Designing a nanobody against a nucleotidyltransferase domain-containing protein

A phenylalanine on a target helix marks this site on a nucleotidyltransferase domain-containing protein. With neighbouring helix and strand residues, it forms a hydrophobic patch accompanied by several charged side chains. Every structure and outcome here is computed, and none comes from a binding experiment.

Target sequence: MQSYVQEKSLNSVRVFWLRQDELIRDLKKVAERIGREDRNVVKIVLFGSIARKKGVPGSDADILILLEKDRRHFLERMEDYRERFSSIRFPLDVFVYTLEEVENPIVKEAVDKGIVLFER

Starting nanobody (VHH): QVQLVESGGGLVQPGGRLRLSCAASGFTGSINSMQWYRQSPGTERELVAAIFIKYNAPDYGDSVKGRFTISRDNAKTTVYLEMNSLKPEDTATYYCSAYVRGVFYWGRGTQVTVSS

Backbone model:
């Protein structure tokens, strides 16, 4: 799969744009696989600029993963779940919280403004 | 070229306060998160606090929750750790860290000693 950032030359100026629908489709496929394979995963949500259709080529895709339980700190969780998206060749920020942590502002923003990629 | 410089450590009595600073420079890409770790001799390094830069979202280790506050200066890439109600158990070398695209960068550390 090629990059989600496309380049064209227009009158000697290089123009870049993001193939956002293709990115979202591929993210959804991976999120569904992760949810099927990991029973601890309750919900996966795309949020931030990509979810609001305001992504640019330099954007990151923001992913919330809501787990039932995990005693690890957020950085350990993030590293684990970021690797599970390694087939997506686009920068990802992965935020991993549990059901006991749903008052976290990142969880609230994602649930309020995001696109659900997987829900159990 | 990349630098993380901690400051603000010192000796303080139990119940006291300190403010640590970490100035980041030389990073060419966006920093995802910045965090404080601490380590006493003979122990493993412990995560104290972290902040996700984009969302200004802090997280804390259980032993410091309610006593310590992580924050940052939006005008500069500087992160702070406000430490209140300090205990002898908080004695350690405190390290600043920055996480950038799967790579952790580390400062040289600053000593905090809590002793009567």
């Amino acid at each position: 799969m090629q990059s989600y950032v496309q380049e064209k030359s227009l009158n000697s100026v290089r123009v870049f744009w993001l193939r956002q629908d293709e990115l979202i489709r591929d993210l959804k496929k991976v999120a569904e696989r992760i949810g099927r394979e990991d029973r601890n995963v309750v919900k996966i949500v795309l949020f931030g600029s990509i979810a609001r259709k305001k992504g640019v080529p330099g954007s990151d895709a923001d992913i919330l993963i809501l787990l039932e339980k995990d005693r690890r700190h957020f950085l350990e969780r993030m590293e684990d779940y970021r690797e599970r998206f390694s087939s997506i060749r686009f920068p990802l920020d992965v935020f991993v919280y549990t059901l006991e942590e749903v008052e976290n502002p990142i969880v609230k923003e994602a649930v309020d403004k995001g696109i659900v990629l997987f829900e159990r | 070229q990349v630098q993380l410089v901690e400051s603000g450590g010192g000796l303080v009595q139990p119940g006291g306060r300190l403010r640590l600073s970490c100035a980041a420079s030389g990073f060419t890409g966006s920093i995802n998160s910045m965090q404080w770790y601490r380590q006493s001799p003979g122990t493993e390094r412990e995560l104290v606090a972290a902040i996700f830069i984009k969302y200004n979202a802090p997280d804390y280790g259980d032993s410091v929750k309610g006593r310590f506050t992580i924050s940052r200066d939006n005008a500069k890439t500087t992160v702070y750790l406000e430490m209140n109600s300090l205990k002898p158990e908080d004695t350690a070398t405190y390290y600043c860290s920055a996480y950038v695209r799967g790579v952790f960068y580390w400062g040289r550390g600053t000593q905090v000693t809590v002793s009567s």

Numbering runs sequentially along each chain, without an antibody scheme. In the starting model, binder CDR2 residues A50, F52 and D59 surround that phenylalanine, target F74. Binder Y55 lies against target F47, F95 and I106, while binder Q35 and L47 meet target L75. Each step alters the parent sequence, meaning the best design so far, and is judged against it.

1. What happens with N32H in CDR1, K54R in CDR2 and G102V in CDR3? Result: The combination is predicted to be harmful. In the parent, N32 hydrogen-bonds to target D93, K54 forms a salt bridge with target D62, and G102 grazes target R82. The variant cannot be placed reliably, so the cause stays unclear.

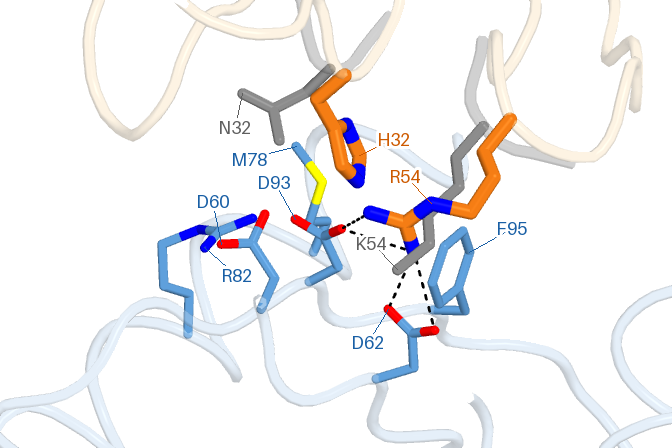
N32H and K54R near target D62 and D93, with old side chains gray, new ones orange and target residues blue. In every panel, a dashed line is a polar contact in that particular model; a bond that most other predictions lack is treated as absent in the text.

2. How do N32L and S33K fare together in CDR1? Result: The prediction is that they are harmful. Leucine cannot keep the side-chain hydrogen bond to target D93, and lysine puts a long, charged group where serine skims target L75. No dependable complex emerges to separate these effects.

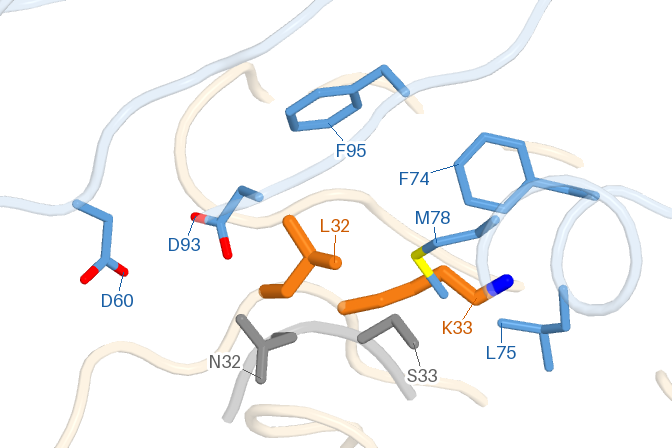
N32L and S33K beside target L75, D93 and F95.

3. What about P58W in CDR2 with Y99S in CDR3? Result: This pair is predicted to be harmful. P58 only brushes target N104, whereas Y99 rests on target M78 and hydrogen-bonds to R82. The new arrangement is uncertain, and either substitution could be responsible.

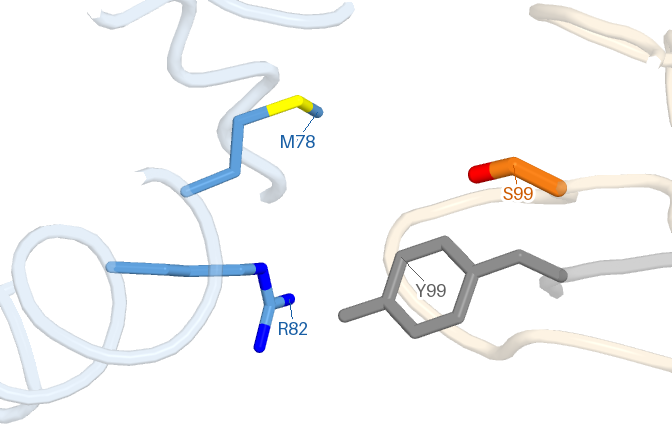
Y99S with target M78 and R82.

4. What follows from Y55M and D59W in CDR2, plus Y99W? Result: A strongly harmful effect is predicted, with no trustworthy binding geometry. Methionine lacks the ring that Y55 sets against target F47, F95 and I106, and the hydroxyl suited to bonding with target D62. The binder residues meeting target F74 and M78 also change, so blame cannot be assigned.

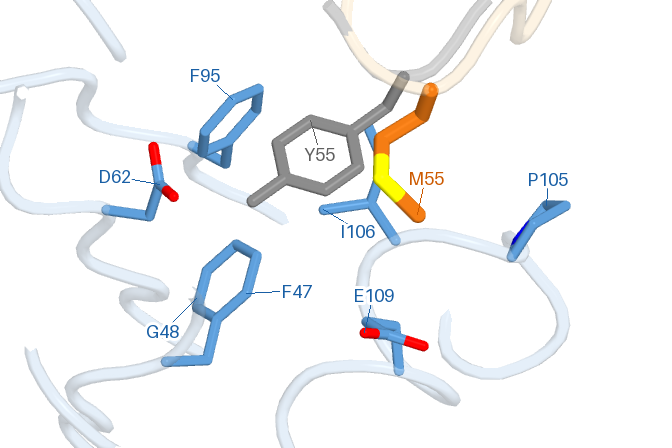
Y55M among target F47, D62, F95 and I106.

5. What does Y99N do alone? Result: It is predicted to be harmless but brings no gain, so the parent stays. Asparagine loses the hydrogen bond to target R82 and hardly reaches M78. Those contacts therefore seem dispensable here, which casts some suspicion on P58W in step 3.

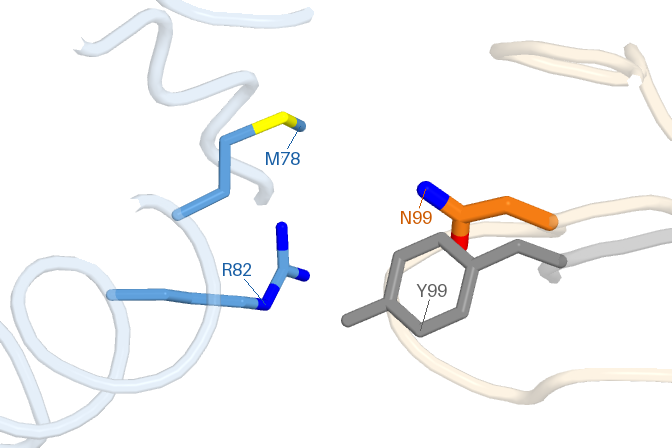
Y99N beside target M78 and R82.

6. How does Y55V combine with Y99D? Result: Together they are predicted to be very harmful, and the binder's placement is unresolved. Valine probably cannot span the surface that Y55 covers, although a new negative charge beside target M78 may also cost something.

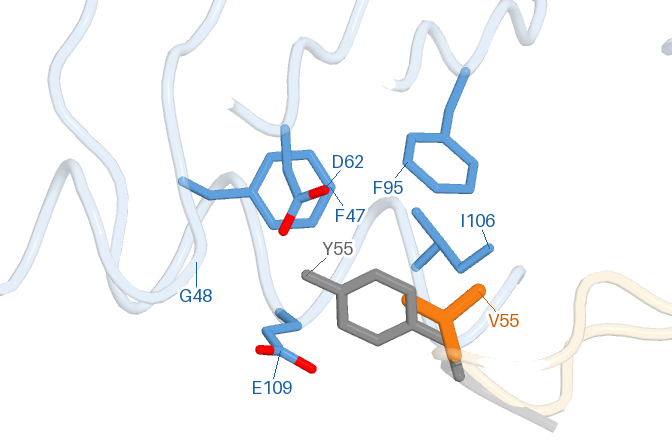
Y55V laid onto the parent's pose, near target F47, D62 and F95.

7. What comes of S33K with the CDR2 substitutions F52K and Y55I? Result: The set is predicted to be severely harmful. In the parent, F52 nestles against target F74, M78 and F95. The variant has no reliable fit, but removing both rings and bringing charge to a hydrophobic patch is a plausible cause.

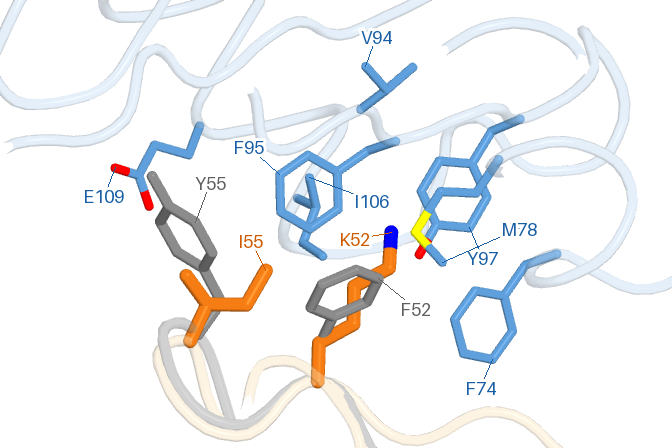
Y55I and F52K laid onto the parent's pose, near target F74, M78, F95 and I106.

8. How does CDR2 respond to A50I, Y55L and A57M? Result: These changes are predicted to be harmful. The small A50 and A57 touch target F74 and I106 respectively, and larger replacements might crowd them, while leucine gives up tyrosine's ring and hydroxyl. The modelled complex is too uncertain to test either idea.

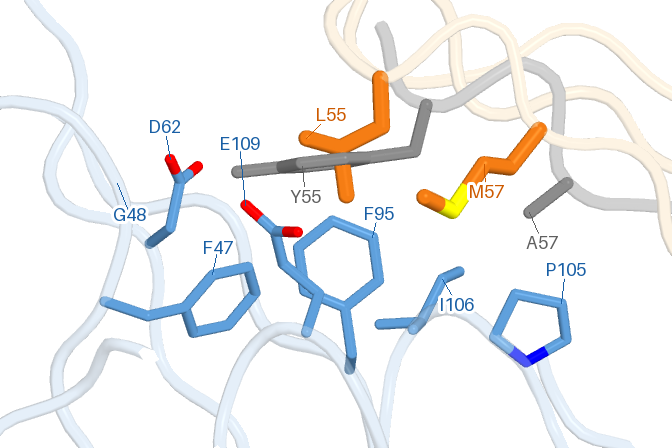
Y55L and A57M near target F95, P105 and I106.

9. What about A57I by itself? Result: It is predicted to be harmless, about level with the parent, and is not kept. Isoleucine retains the contact with target I106 and adds P105. There appears to be room here, but extra hydrophobic contact earns nothing evident.

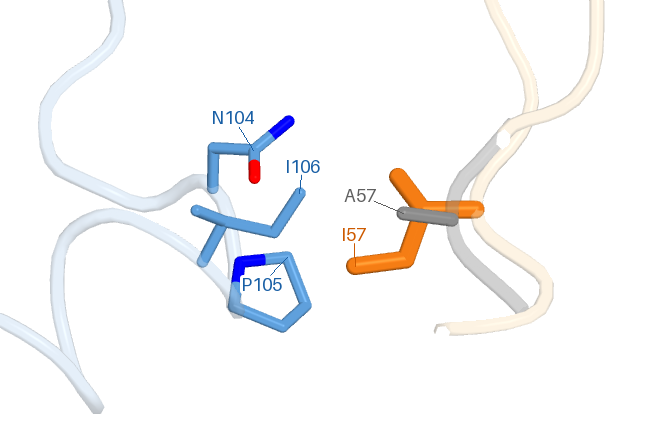
A57I beside target N104, P105 and I106.

10. What does N32L do by itself? Result: The substitution is predicted to be helpful and enters the parent sequence. The hydrogen bond to target D93 gives way to packing against M78, D93 and F95. Covering this largely nonpolar surface seems worth more than the polar link, and S33K now looks like the liability in step 2.

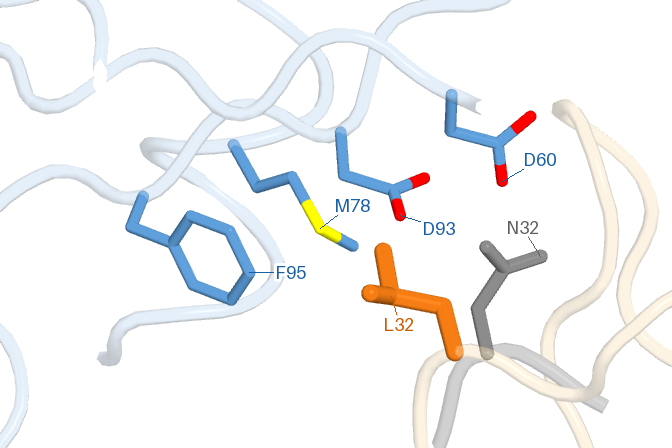
N32L with target M78, D93 and F95.

11. How do L32K and D59E fare? Result: The pair is predicted to be harmful. K32 forms salt bridges with target D60 and D93 but leaves M78 and F95. E59 abandons target F74 for hydrogen bonds to Y97 and N104, and binder Y37 picks up target L75. The new contacts apparently fail to repay the lost packing.

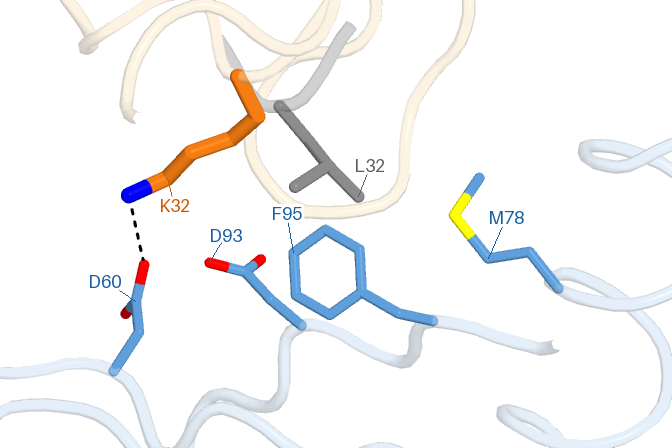
L32K near target D60, M78, D93 and F95.

12. What happens when CDR3 takes G102Y and F104Y? Result: A helpful effect is predicted, and both are carried forward. Where glycine scarcely reaches target R82, Y102 lies against it and hydrogen-bonds to it and to the target L92 backbone. Binder Y104 keeps phenylalanine's contact with target E79 and adds a hydrogen bond. Elsewhere, binder D59 gains a bond to the target F74 backbone, while binder L32 and F52 leave target M78 and binder K54 loses its salt bridge. Tyrosine's mix of ring and hydroxyl seems to suit this polar region, though neither substitution can take sole credit.

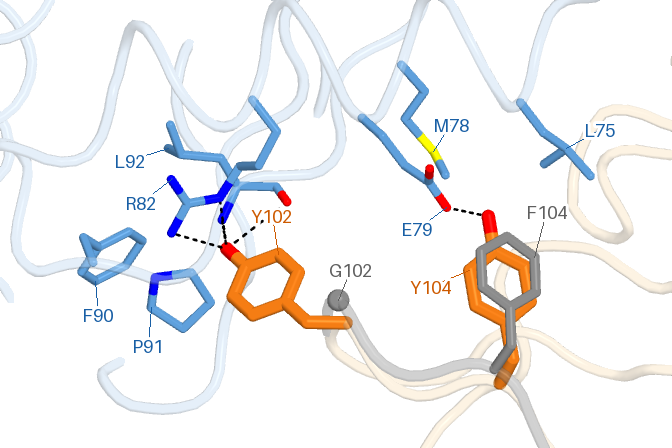
G102Y and F104Y beside target E79, R82 and L92.

13. What does L32K do alone in this parent? Result: It is predicted to be very harmful. Lysine trades packing against target D93 and F95 for a salt bridge with D60. Binder K54 and Y55 regain links to target D62, but binder D59 loses its backbone hydrogen bond. Position 32 seems to need nonpolar contact despite the nearby acids, perhaps because stripping water from a charge is costly.

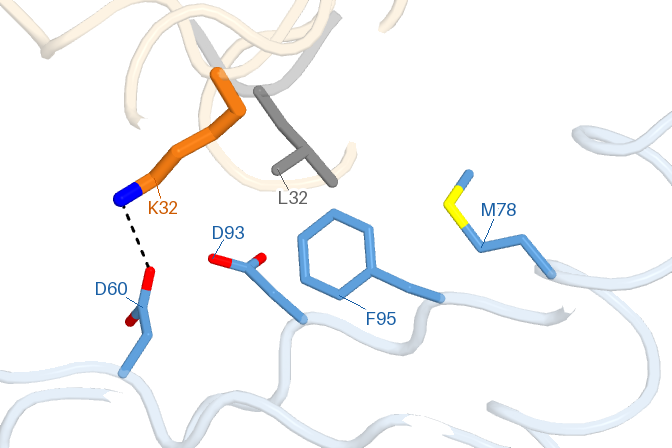
L32K with target D60, D93 and F95.

14. What is the effect of Y104N in CDR3? Result: The predicted effect is strongly harmful. Asparagine makes no lasting target contact, losing both the packing and the hydrogen bond at target E79, and binder D59 again loses its backbone bond. Restored contacts with target M78 and D62 do not compensate. A polar group alone seems insufficient without tyrosine's reach.

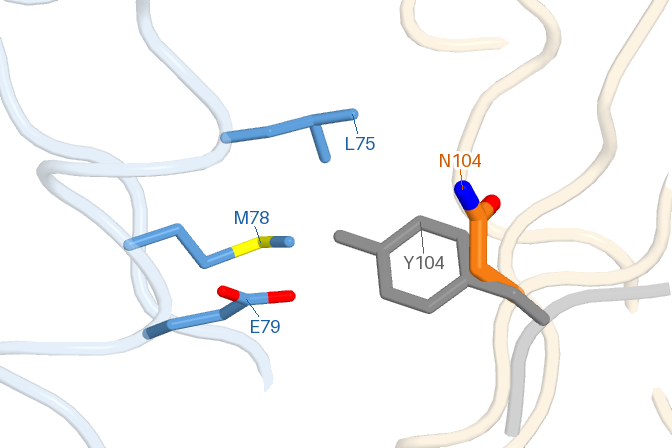
Y104N near target L75, M78 and E79.

15. How do S33M, Y55I and P58L perform? Result: They are predicted to be severely harmful, leaving no credible binding arrangement. S33 and P58 are marginal contacts, while Y55 covers target F47, F95 and I106. Losing that ring is a recurring suspect, but replacing proline could also alter the loop.

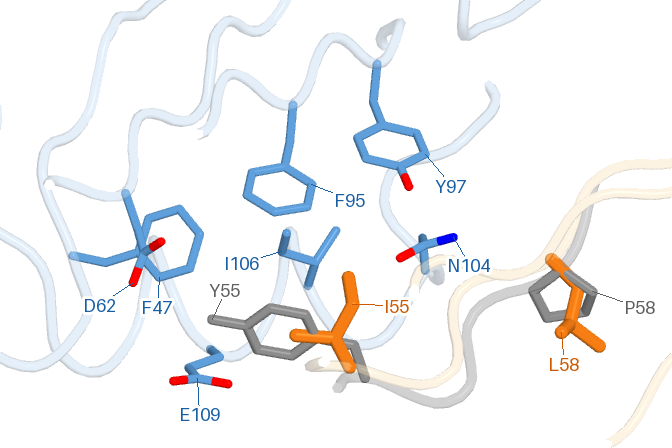
Y55I and P58L near target F47, F95, N104 and I106.

16. What about Q35Y in CDR1 with F52Y in CDR2? Result: This pairing is predicted to be very harmful. In the parent, Q35 meets target L75, and F52 sits against target F74, F95 and I106. Either enlargement might crowd the interface, but the variant's position is too doubtful to tell.

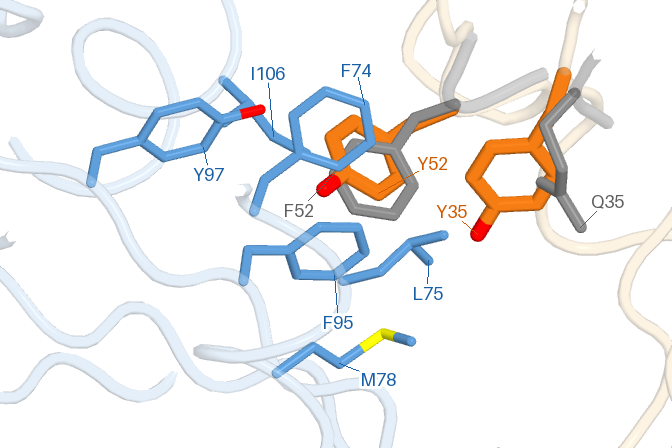
F52Y and Q35Y among target F74, L75 and F95.

17. What follows from L32F, S33T and D59Y? Result: The trio is predicted to be strongly harmful. F32 keeps target D93 and F95 and adds M78, while T33 still only grazes target L75. Y59 stays against target F74 but loses the hydrogen bond to its backbone. That loss may matter, yet with gains elsewhere at target L75 and D62, the contacts do not readily explain so large a setback.

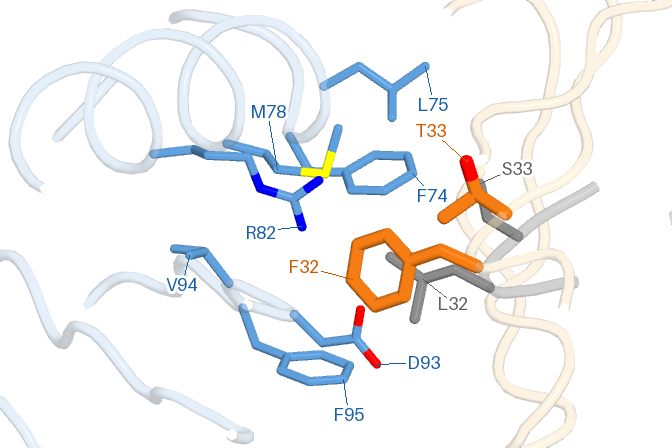
L32F and S33T beside target L75, M78, D93 and F95.

18. What happens with G29F in CDR1 alongside F52Y and A57S? Result: The combination is predicted to be helpful and becomes the parent sequence. Y52 keeps target F74, F95 and I106 and adds Y97. S57 exchanges contact with target I106 for a hydrogen bond to target N104, while F29, like the glycine before it, has no persistent contact. Binder R101 gains a bond to the target G58 backbone, and binder Y55 leaves target F47. Credit cannot be divided, but tolerance of Y52 here suggests Q35Y as the trouble in step 16.

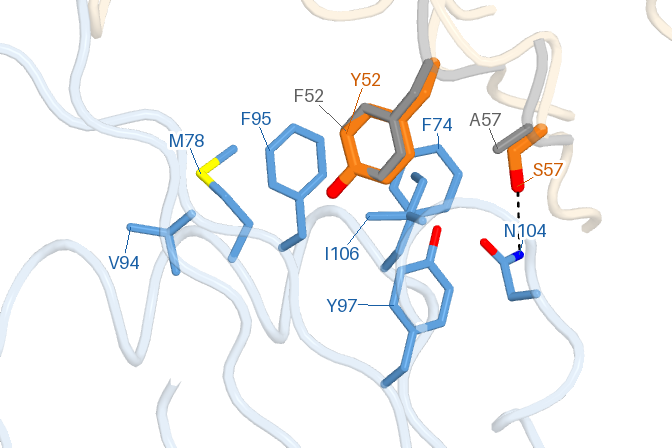
F52Y and A57S with target F74, Y97, N104 and I106.

19. How do L32P and Y52H fare? Result: A very harmful outcome is predicted, with no reliable placement. Both parent residues touch target F95. Proline restricts the backbone, and histidine is smaller and more polar than tyrosine, so either could disturb this packing.

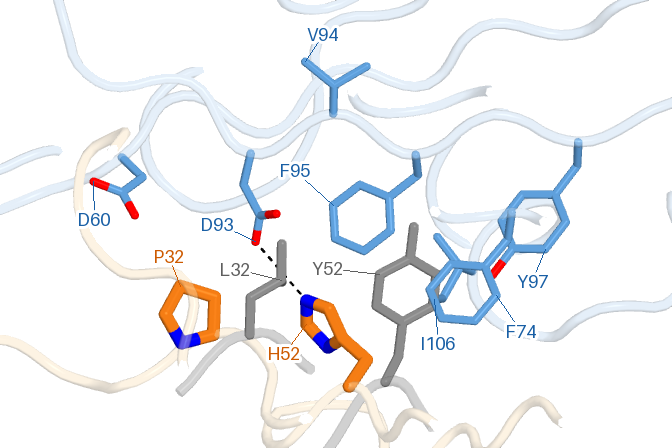
Y52H and L32P near target F74, D93, F95 and Y97.

The best design comes from step 18 and is predicted to be far better than the start. It carries G29F, N32L, F52Y, A57S, G102Y and F104Y.

Final sequence: QVQLVESGGGLVQPGGRLRLSCAASGFTFSILSMQWYRQSPGTERELVAAIYIKYNSPDYGDSVKGRFTISRDNAKTTVYLEMNSLKPEDTATYYCSAYVRYVYYWGRGTQVTVSS

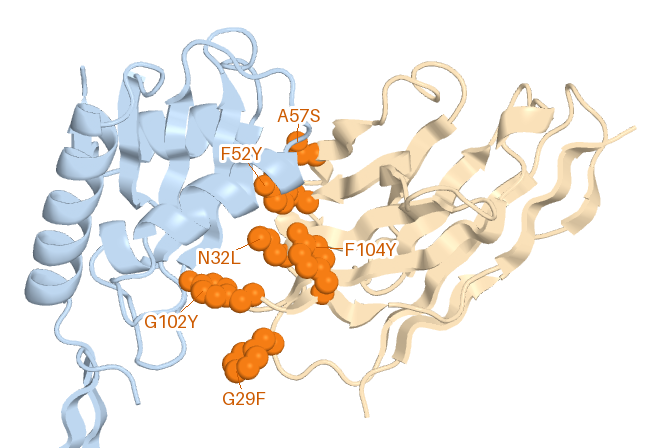
The whole final complex, with the target pale blue, the binder pale orange and side chains that differ from the start as orange spheres.

The predictions favor a binder that covers target F74, F95 and I106 with nonpolar surface and makes hydrogen bonds nearby. Single substitutions give the clearest support to leucine at binder position 32, against target D93 and F95, and tyrosine at binder position 104, reaching target E79. Grouped changes suggest keeping phenylalanine or tyrosine at binder 52, tyrosine at 55, aspartate at 59 for the target F74 backbone, and tyrosine at 102 for target R82 and L92. Binder positions 57 and 99 appear more forgiving, accepting isoleucine and asparagine respectively in the starting design.

The predictions disfavor lysine at binder 32 and a short polar side chain at 104. Less certainly, they warn against lysine at 33, a bulky ring at 35, lysine or histidine at 52, and replacing Y55 or P58. In these models, salt bridges to the target's acids do not make up for lost hydrophobic packing.